# Side-chain preferences of a nanobody directed at a Gilliamella immunity-domain protein

The target was an Immunity MXAN-0049 protein domain-containing protein from Gilliamella, possibly a single domain of it. Its site combined strands and loops that offered aromatic rings, charged side chains and exposed backbone. All structures and effects on binding described here were computed, not measured.

Target sequence: MNEFEYYIIDRAGDKAYPLIGPQDDSFHTMMYPRTTTRIENPEMTNFKYCEPIPRKPVISDYFSEPESIVSKKIAEVLAPLDIKGIQLIPAEIETHTGDILEDYFYIHIYNYLKAVDREKSKCEADLYDPDSLAWIDRFELDRKVLEKIPLEERLVFKLIEFTTIHLYHKSVVDAIMAVNPQGVLFTKVEDWYF

Starting nanobody (VHH): EVQLVESGGRLVRTGGSLRLSCAASGFSVISLHMGWFRQAPGKEREVVAAIFAYDGKTTHASFVKGRFTISRDNAKNTVYLQMNSLKPEDTAVYYCAAKAGSPTFGPEHFDYWGQGTQVTVSS

This is the structural model for those sequences.
């Protein structure tokens, strides 16, 4: 198994997949995506479908905003893997018709790695934060950084340099895709571009 | 129906400043990634700046470095591009755009577009 094969998670592009956001009265649901550490005693998160509402929405196994929210189908794959640096927090989603979709989970990722090989990547440093990239066209992961970290501690992580990029090791991707989820895509790092 | 309406483009002198506005309807500007793009005659459309859904992280193209600032006003459901130290090469039609999903910001990844607003920078 290649210990350094990673993918970036994304939603499928079909407009029939609805968007979600935090429920109006759920302050913790709004704040959890902004939290960079493990959440102590997490509460159920509450989401709703957001405009634009598709005419015939397809029920998705994955939502990308405000952070990764997955169906039970995916969560049941992830839970036994005991992935370090994530929490699966129960979630409910209110549809446009008022129905409640239960058995969803917010994936709270608090594992951050500074893992971009800037010499081998097309990117530009942030003007004010030397650990951040203001722009990233294509990137390679820094093998020297990653090989110092046991694989089980870097199965899923966010890039410190560009925190909206969420990386999944091939072993996790294969486990997810084996259950044929709808609405999720994974792009290999070397095939990804801005 | 999703709509994006740009305004504020005009003729300005080199070194001048200009603020572009993008009024959104049919969705909340906090819930989608928002971007400004530009297209000069005979050139491909290129990203200028973007602001990410929810957390509000911003990014910008290398040619912008320090001169342009993207921001949003959630109460007015509007995204702005503050353009300073303008140069003749900034002359282009500027477009507001929106997308969901991962941080892929090539124009082919954006779902919704405004009609554009012309910025002309004279010597």

Numbering runs sequentially along each chain and follows no antibody scheme. At the start, the binder's CDR2 lay against target Pro22, Glu65, Pro66, Phe162 and Thr164, while CDR3 reached from target Asp10 and Arg11 to the aromatic tail of Trp192, Tyr193 and Phe194. Each candidate was made by mutating the running best, initially this nanobody.

## CDR3 and the aromatic tail

The complex formed with the binder bearing Ala100→Gly + Phe105→Met was predicted to be looser than the starting one. Ala100 had packed against target Arg11, which glycine only grazed, while methionine kept the contact with target Phe194. Binder Gly101 lost its backbone hydrogen bond to target Glu65, and binder Thr104 left target Trp192. Neither mutation could be blamed alone.

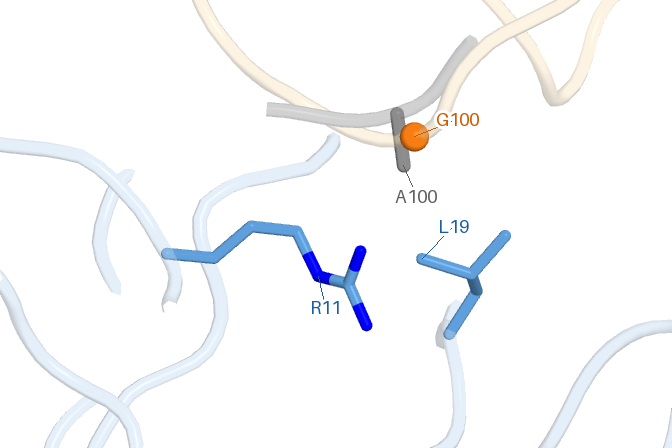
Ala100→Gly beside target Arg11 and Leu19, with the old side chain gray, the new one orange and target residues blue. In every panel, a dashed line is a polar contact in that particular model; the description keeps to bonds found in a majority of the models.

When Thr104→Arg was introduced, predicted binding improved, and this candidate became the running best. Both residues rested on target Trp192, so the contacts did not explain the gain. Arginine's long chain and flat, charged tip may cover an indole ring better than threonine can.

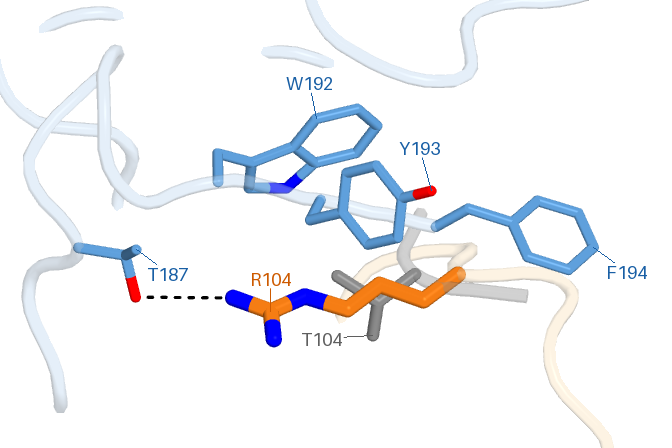
Thr104→Arg with target Thr187, Trp192, Tyr193 and Phe194.

## CDR2 and the neighbouring loops

Tyr54→Asn + Thr59→Met amounted to a large loss for modelled binding. Tyr54 had hydrogen-bonded to the backbone of target Ile20 and lain against Pro22, Glu65 and Pro66; the smaller asparagine kept only Pro66. Methionine exchanged threonine's hydrogen bond to the target Ala134 backbone for packing there and on nearby aromatic rings. The binder shifted on the site, and the added packing apparently did not offset the losses.

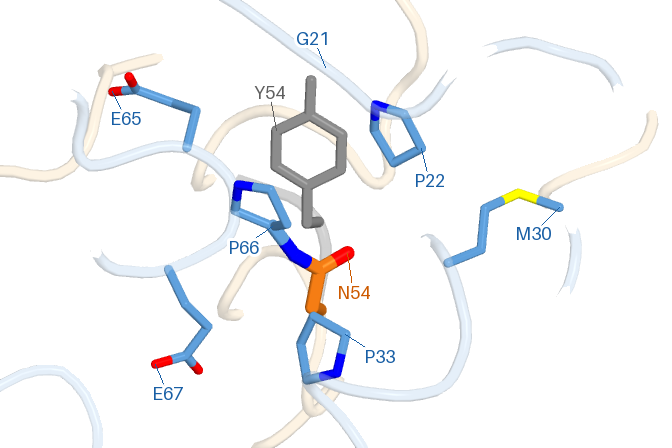
Tyr54→Asn with target residues including Gly21, Pro22, Glu65 and Pro66.

With Arg104→Tyr + Phe105→Met in place, the binder was expected to hold the target more loosely. Position 104 moved from target Trp192 to Tyr193. Phe105, which in the running best touched target Trp135, Phe162 and Phe194, gave way to a methionine touching only Phe194. Either change could have been responsible.

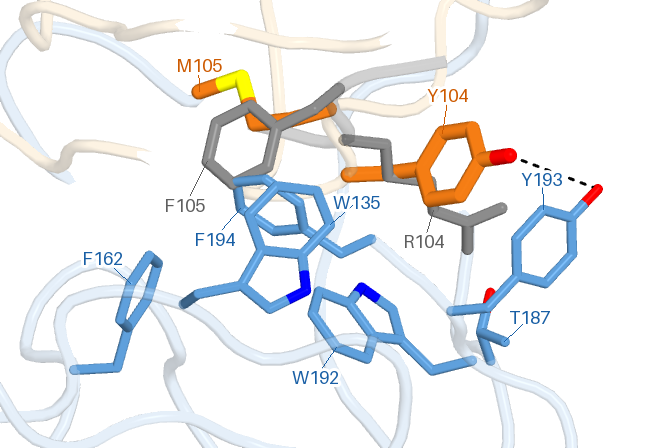
Arg104→Tyr + Phe105→Met among target Trp135, Phe162, Trp192, Tyr193 and Phe194.

Candidate Thr59→Phe + Gly106→Ile showed a large loss in predicted affinity. Phenylalanine packed against target Ala134 and Phe162 but had no hydroxyl for the bond to the Ala134 backbone. Isoleucine met target Tyr193, where glycine had merely brushed Phe194. The missing bond or a less flexible CDR3 may have outweighed the new nonpolar contact.

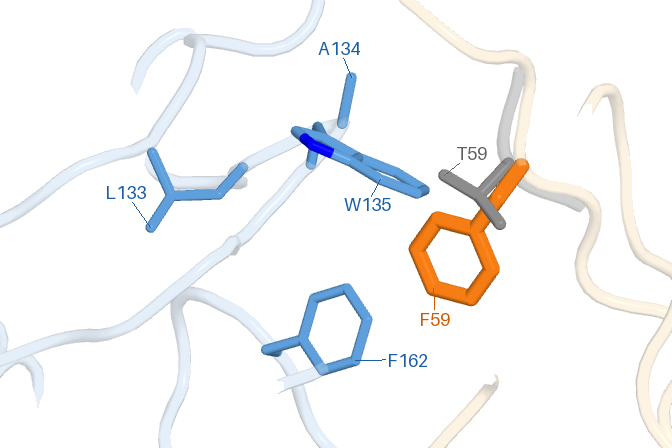
Thr59→Phe with target Leu133, Ala134, Trp135 and Phe162.

When the binder took on Gly26→Asn + Ala53→Asn, its computed engagement was severely impaired. Position 26 stayed at the fringe of target Glu51 and Pro52. Asn53 hydrogen-bonded to target Glu65, which alanine had scarcely reached, but binder His33 lost its own bond to that glutamate, and binder Tyr54 lost its hold on target Ile20 and Glu65. The new bond seemed to come at its neighbours' expense.

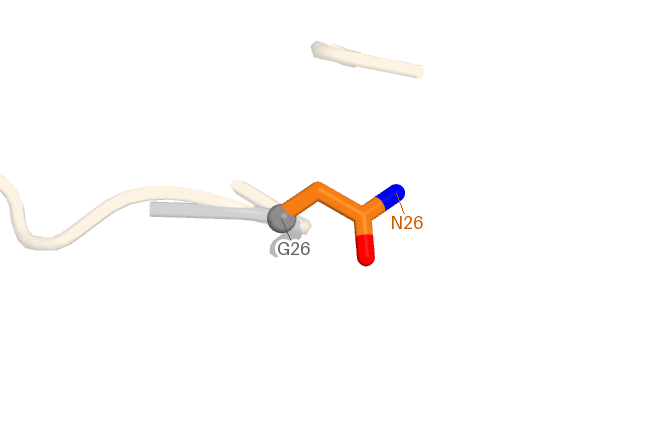
Gly26→Asn, with no target residue near enough to be drawn.

## The CDR3 tip and the surface around target Phe162

The complex carrying Phe52→Asn + Ser102→Phe was modelled as looser than that of the running best. Phe52 had covered target Phe162 and Thr164, whereas asparagine hardly reached Thr164. Phe102 kept the backbone bond to target Asp10 and added packing on Ile9, Ser64, Thr164 and His166. Binder Thr59 and Gly101, however, lost their hydrogen bonds to target Ala134 and Glu65, respectively.

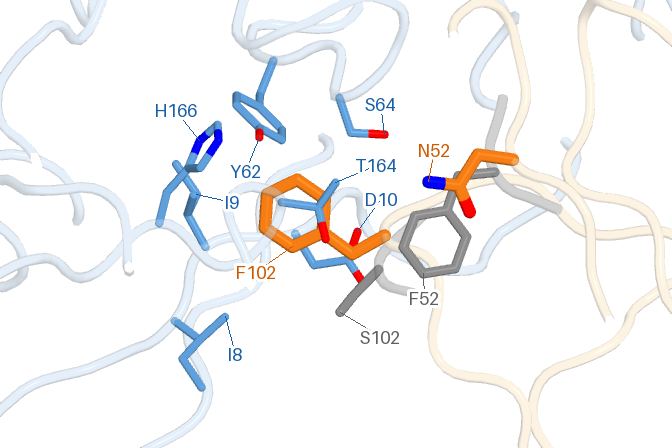
Phe52→Asn + Ser102→Phe with target Ile9, Asp10, Ser64, Thr164 and His166.

On introduction of Ser102→Gly + Phe105→Met, predicted binding improved, and both mutations were carried forward. The backbone at position 102 switched its hydrogen bonding from target Asp10 to Ser64 and Glu65, perhaps because glycine permits conformations that serine disfavours. Methionine retained target Trp135 and Phe194 but released Phe162. Binder Thr59 now packed on target Phe162 and Ala134, although its hydrogen bond was lost.

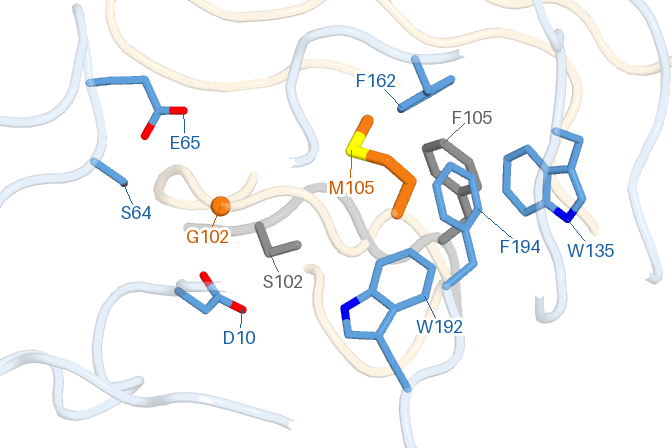
Ser102→Gly + Phe105→Met with target Asp10, Ser64, Glu65, Trp135, Phe162 and Phe194.

Phe52→Arg + Gly102→Ala was a heavy loss for computed binding. Arginine kept target Thr164 but gave up the ring contact with Phe162, from which binder Lys57 and Thr59 also withdrew. Ala102 left target Ser64 and Glu65 and bonded to Asp10, as serine had. Even a methyl group may have redirected the loop, though the two mutations were not separated.

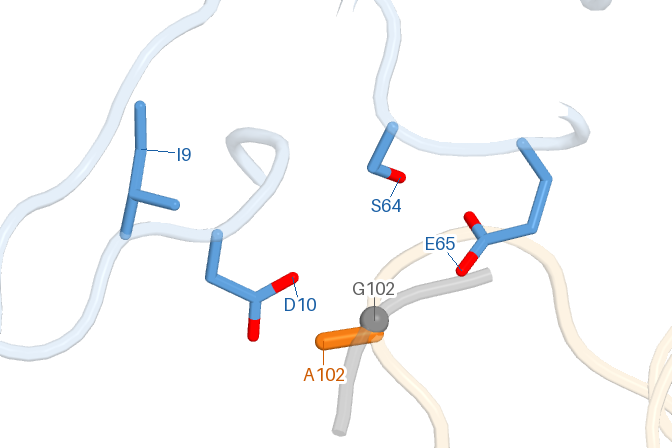
Gly102→Ala with target Ile9, Asp10, Ser64 and Glu65.

Once Met105→Phe was made, the binder was predicted to bind more loosely. The restored ring touched target Phe194 but missed Trp135, and hydrogen bonds were lost from binder Ser62 to target Glu124 and from binder Gly102 to target Glu65. This single reversion supported methionine in the Gly102 background, possibly because a flexible chain fitted the target's rings better.

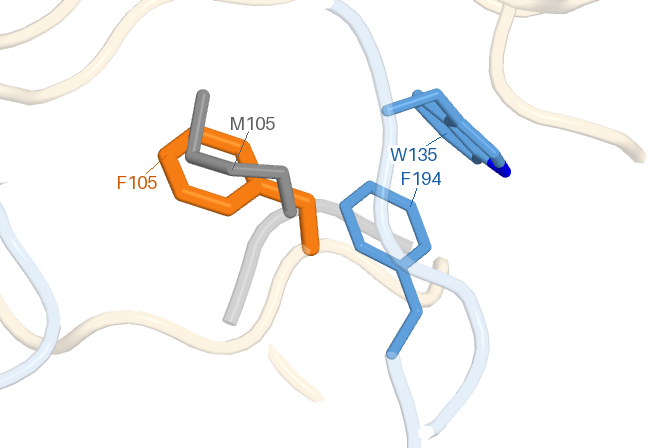
Met105→Phe with target Trp135 and Phe194.

## Along CDR3 and the edge of CDR2

Candidate Asp55→Ser + Ala100→Gly gave a gain in predicted affinity and became the running best. Asp55 had only skimmed target Arg34, and serine made no lasting contact. Gly100 traded alanine's packing on target Arg11 and Leu19 for a backbone hydrogen bond to Arg11. Binder Thr59 regained its bond to target Ala134, while binder Ser62 stopped bonding to target Glu124. Gly100 had made no such bond in the first candidate, which suggested a dependence on the surrounding sequence.

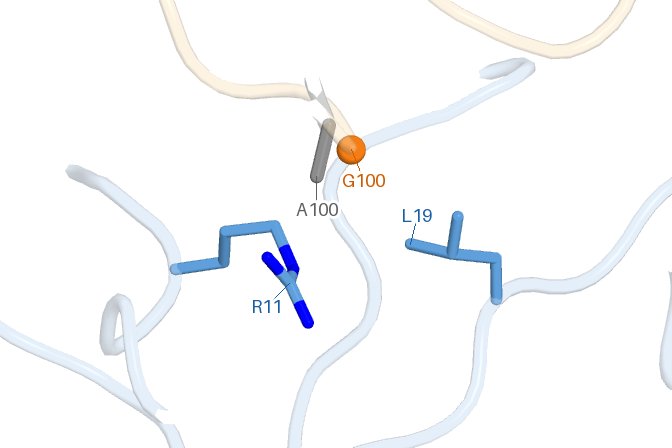
Ala100→Gly with target Arg11 and Leu19.

When the binder took on Glu108→Gln, its modelled engagement was essentially preserved, and the running best was left unchanged. Glutamine settled against target Tyr193, which glutamate had touched only lightly. Neither the charge nor the closer contact appeared to matter much.

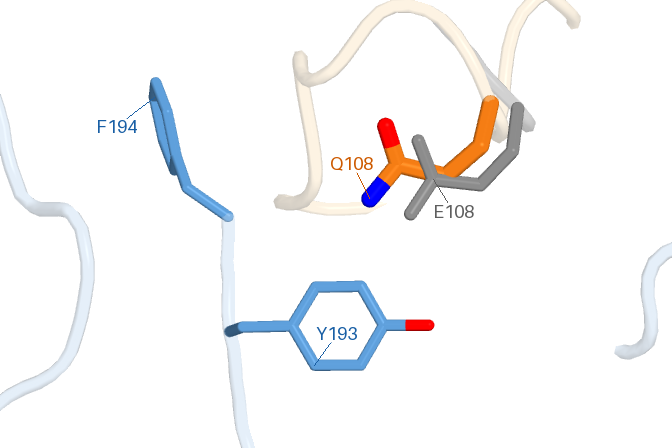
Glu108→Gln with target Tyr193 and Phe194.

The complex bearing Pro103→Thr + His109→Phe was predicted to differ little from that of the running best, and the pair was not kept. Threonine retained proline's packing on target Asp10 and Trp192 and hydrogen-bonded to both, while Phe109 sat closer against target Tyr193 than histidine had. These gains may have been cancelled as binder His60 lost its backbone pairing with target Ala134 and binder Arg104 left target Phe194.

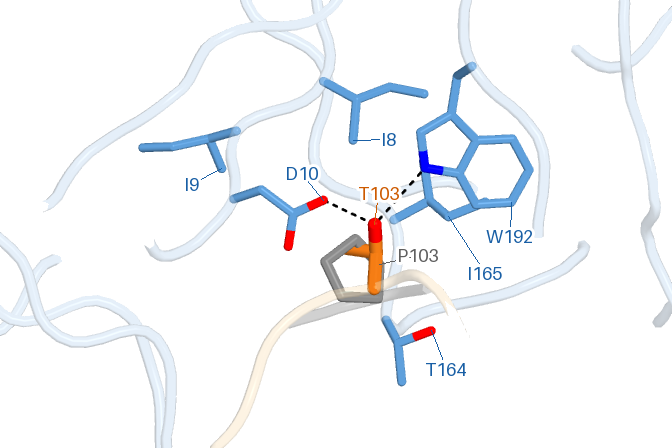
Pro103→Thr with target Ile8, Asp10, Thr164, Ile165 and Trp192.

When Thr59→Trp + Gly102→Lys was introduced, computed binding declined sharply. Tryptophan met target Trp135 but forfeited threonine's bond to Ala134 and its packing on Phe162 and Phe194. Lysine kept the backbone bond to target Glu65, lost that to Ser64 and bonded to the Thr164 backbone. The binder moved, and its CDR1 lost contact with target Leu19 and Glu65, plausibly to accommodate the added bulk.

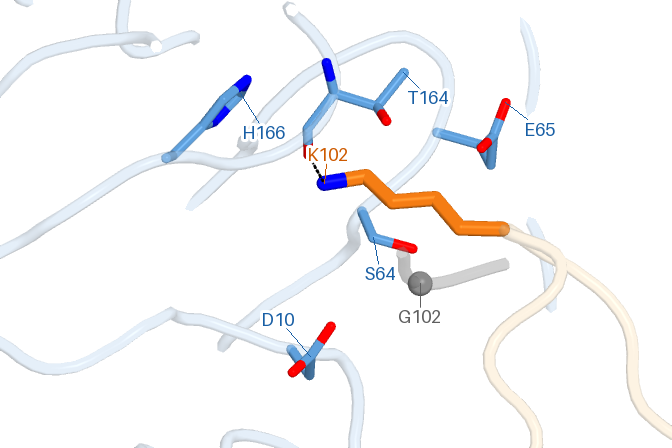
Gly102→Lys with target Asp10, Ser64, Glu65, Thr164 and His166.

Gly101→Leu was a large loss for predicted binding. Glycine had lain just within reach of target Asp10, Arg11, Ser64 and Glu65. The leucine candidate could not be placed reliably, so its contacts offered no explanation. The position may lack room for a side chain, or may need glycine's backbone freedom.

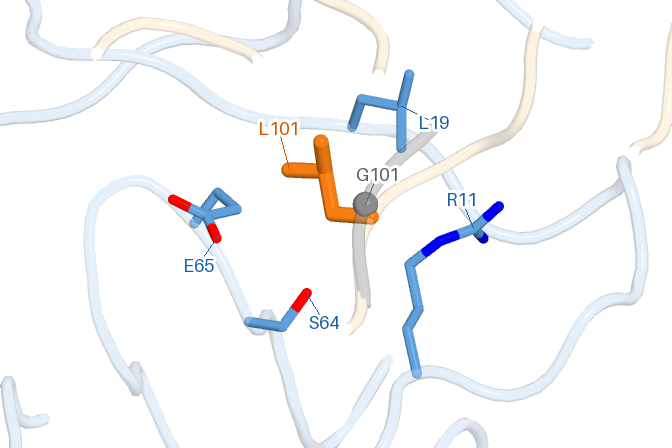
Gly101→Leu with target Arg11, Leu19, Ser64 and Glu65.

## The CDR1 and CDR2 face

With Thr59→His in place, the binder was expected to bind more loosely. Histidine preserved the bond to the target Ala134 backbone and packed on Ala134, Trp135 and Phe162, but not Phe194. Binder Lys57, His60 and Arg104 lost contacts with target Phe162, Ala134 and Phe194, respectively. Keeping the hydrogen bond was therefore insufficient, and threonine's small size probably mattered too.

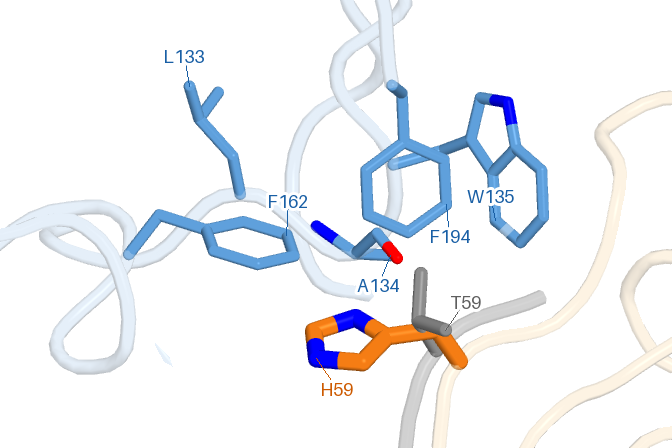
Thr59→His with target Leu133, Ala134, Trp135, Phe162 and Phe194.

Candidate Phe27→Met showed a steep fall in modelled affinity. The ring had rested on target Glu51, whereas methionine lay against Cys50. The binder repositioned, with its Val2 leaving target Pro52 and its Leu32 leaving target Leu19 and Pro52. The rigid ring may thus have braced this edge of the interface despite its modest direct contact.

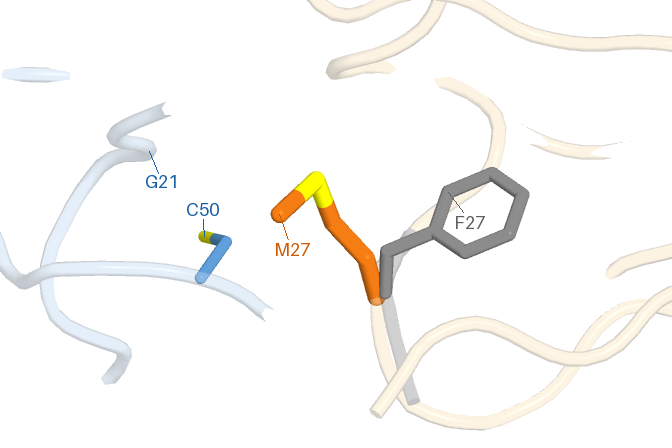
Phe27→Met with target Gly21 and Cys50, the old binder superimposed on the new pose.

When the binder took on Phe52→Ile + Tyr54→Met, its predicted engagement was greatly impaired. Isoleucine kept target Thr164 but lost Phe162. Methionine kept target Pro22 and Pro66 but lost Gly21, Glu65 and the hydrogen bond to Ile20, and the binder shifted. Hydrophobicity alone seemed unable to replace this pair of aromatic residues.

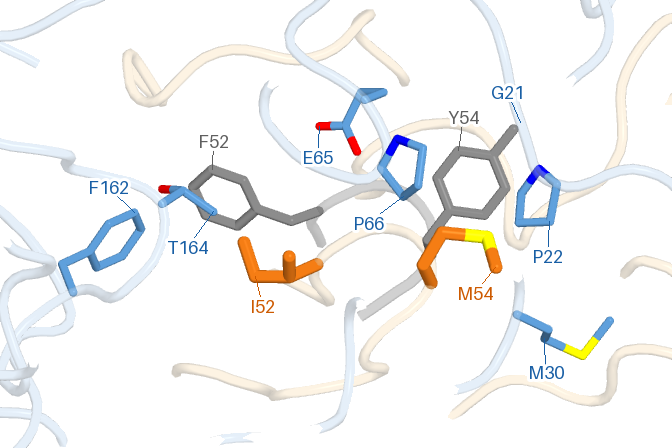
Phe52→Ile + Tyr54→Met with target Gly21, Pro22, Glu65, Pro66, Phe162 and Thr164.

## The interface as a whole

The best design carried Asp55→Ser + Ala100→Gly + Ser102→Gly + Thr104→Arg + Phe105→Met. It was predicted to bind far better than the starting nanobody, and its interface was modelled with confidence.

Final sequence: EVQLVESGGRLVRTGGSLRLSCAASGFSVISLHMGWFRQAPGKEREVVAAIFAYSGKTTHASFVKGRFTISRDNAKNTVYLQMNSLKPEDTAVYYCAAKGGGPRMGPEHFDYWGQGTQVTVSS

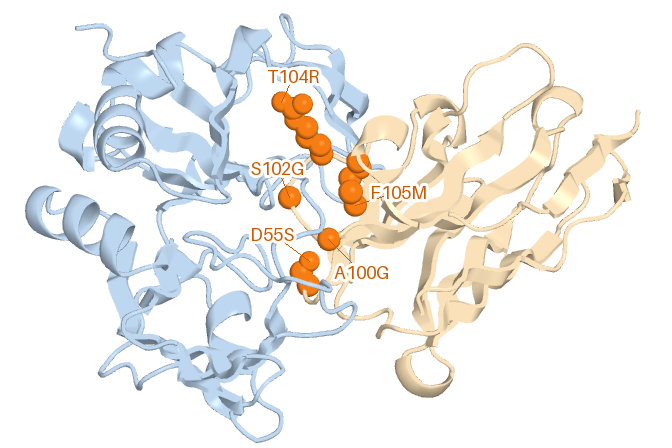
The final complex, with the target pale blue, the binder pale orange and side chains that differ from the start as orange spheres.

The predictions favoured a CDR3 that met the target through its backbone, with glycines at binder positions 100 to 102 beside target Arg11, Ser64 and Glu65, although only position 101 was tested alone. Long, flexible side chains suited the aromatic tail: binder Arg104 lay on target Trp192 and Phe194 and hydrogen-bonded to Thr187, while binder Met105, preferred alongside Gly102, rested on target Phe194.

Elsewhere, the predictions favoured keeping the aromatic residues: binder Phe27 on target Glu51, binder Phe52 on target Phe162 and Thr164, and binder Tyr54 against target Pro22 and Pro66 with its bond to Ile20. They also favoured a small, hydrogen-bonding threonine at binder position 59, which held the target Ala134 backbone together with binder His60. Binder positions 103, 108 and 109 tolerated the substitutions tried. The changes to avoid were added bulk at binder positions 59, 101 and probably 102, removal of those CDR1 and CDR2 rings, and new contacts that displaced existing hydrogen bonds around target Glu65 and Ile20.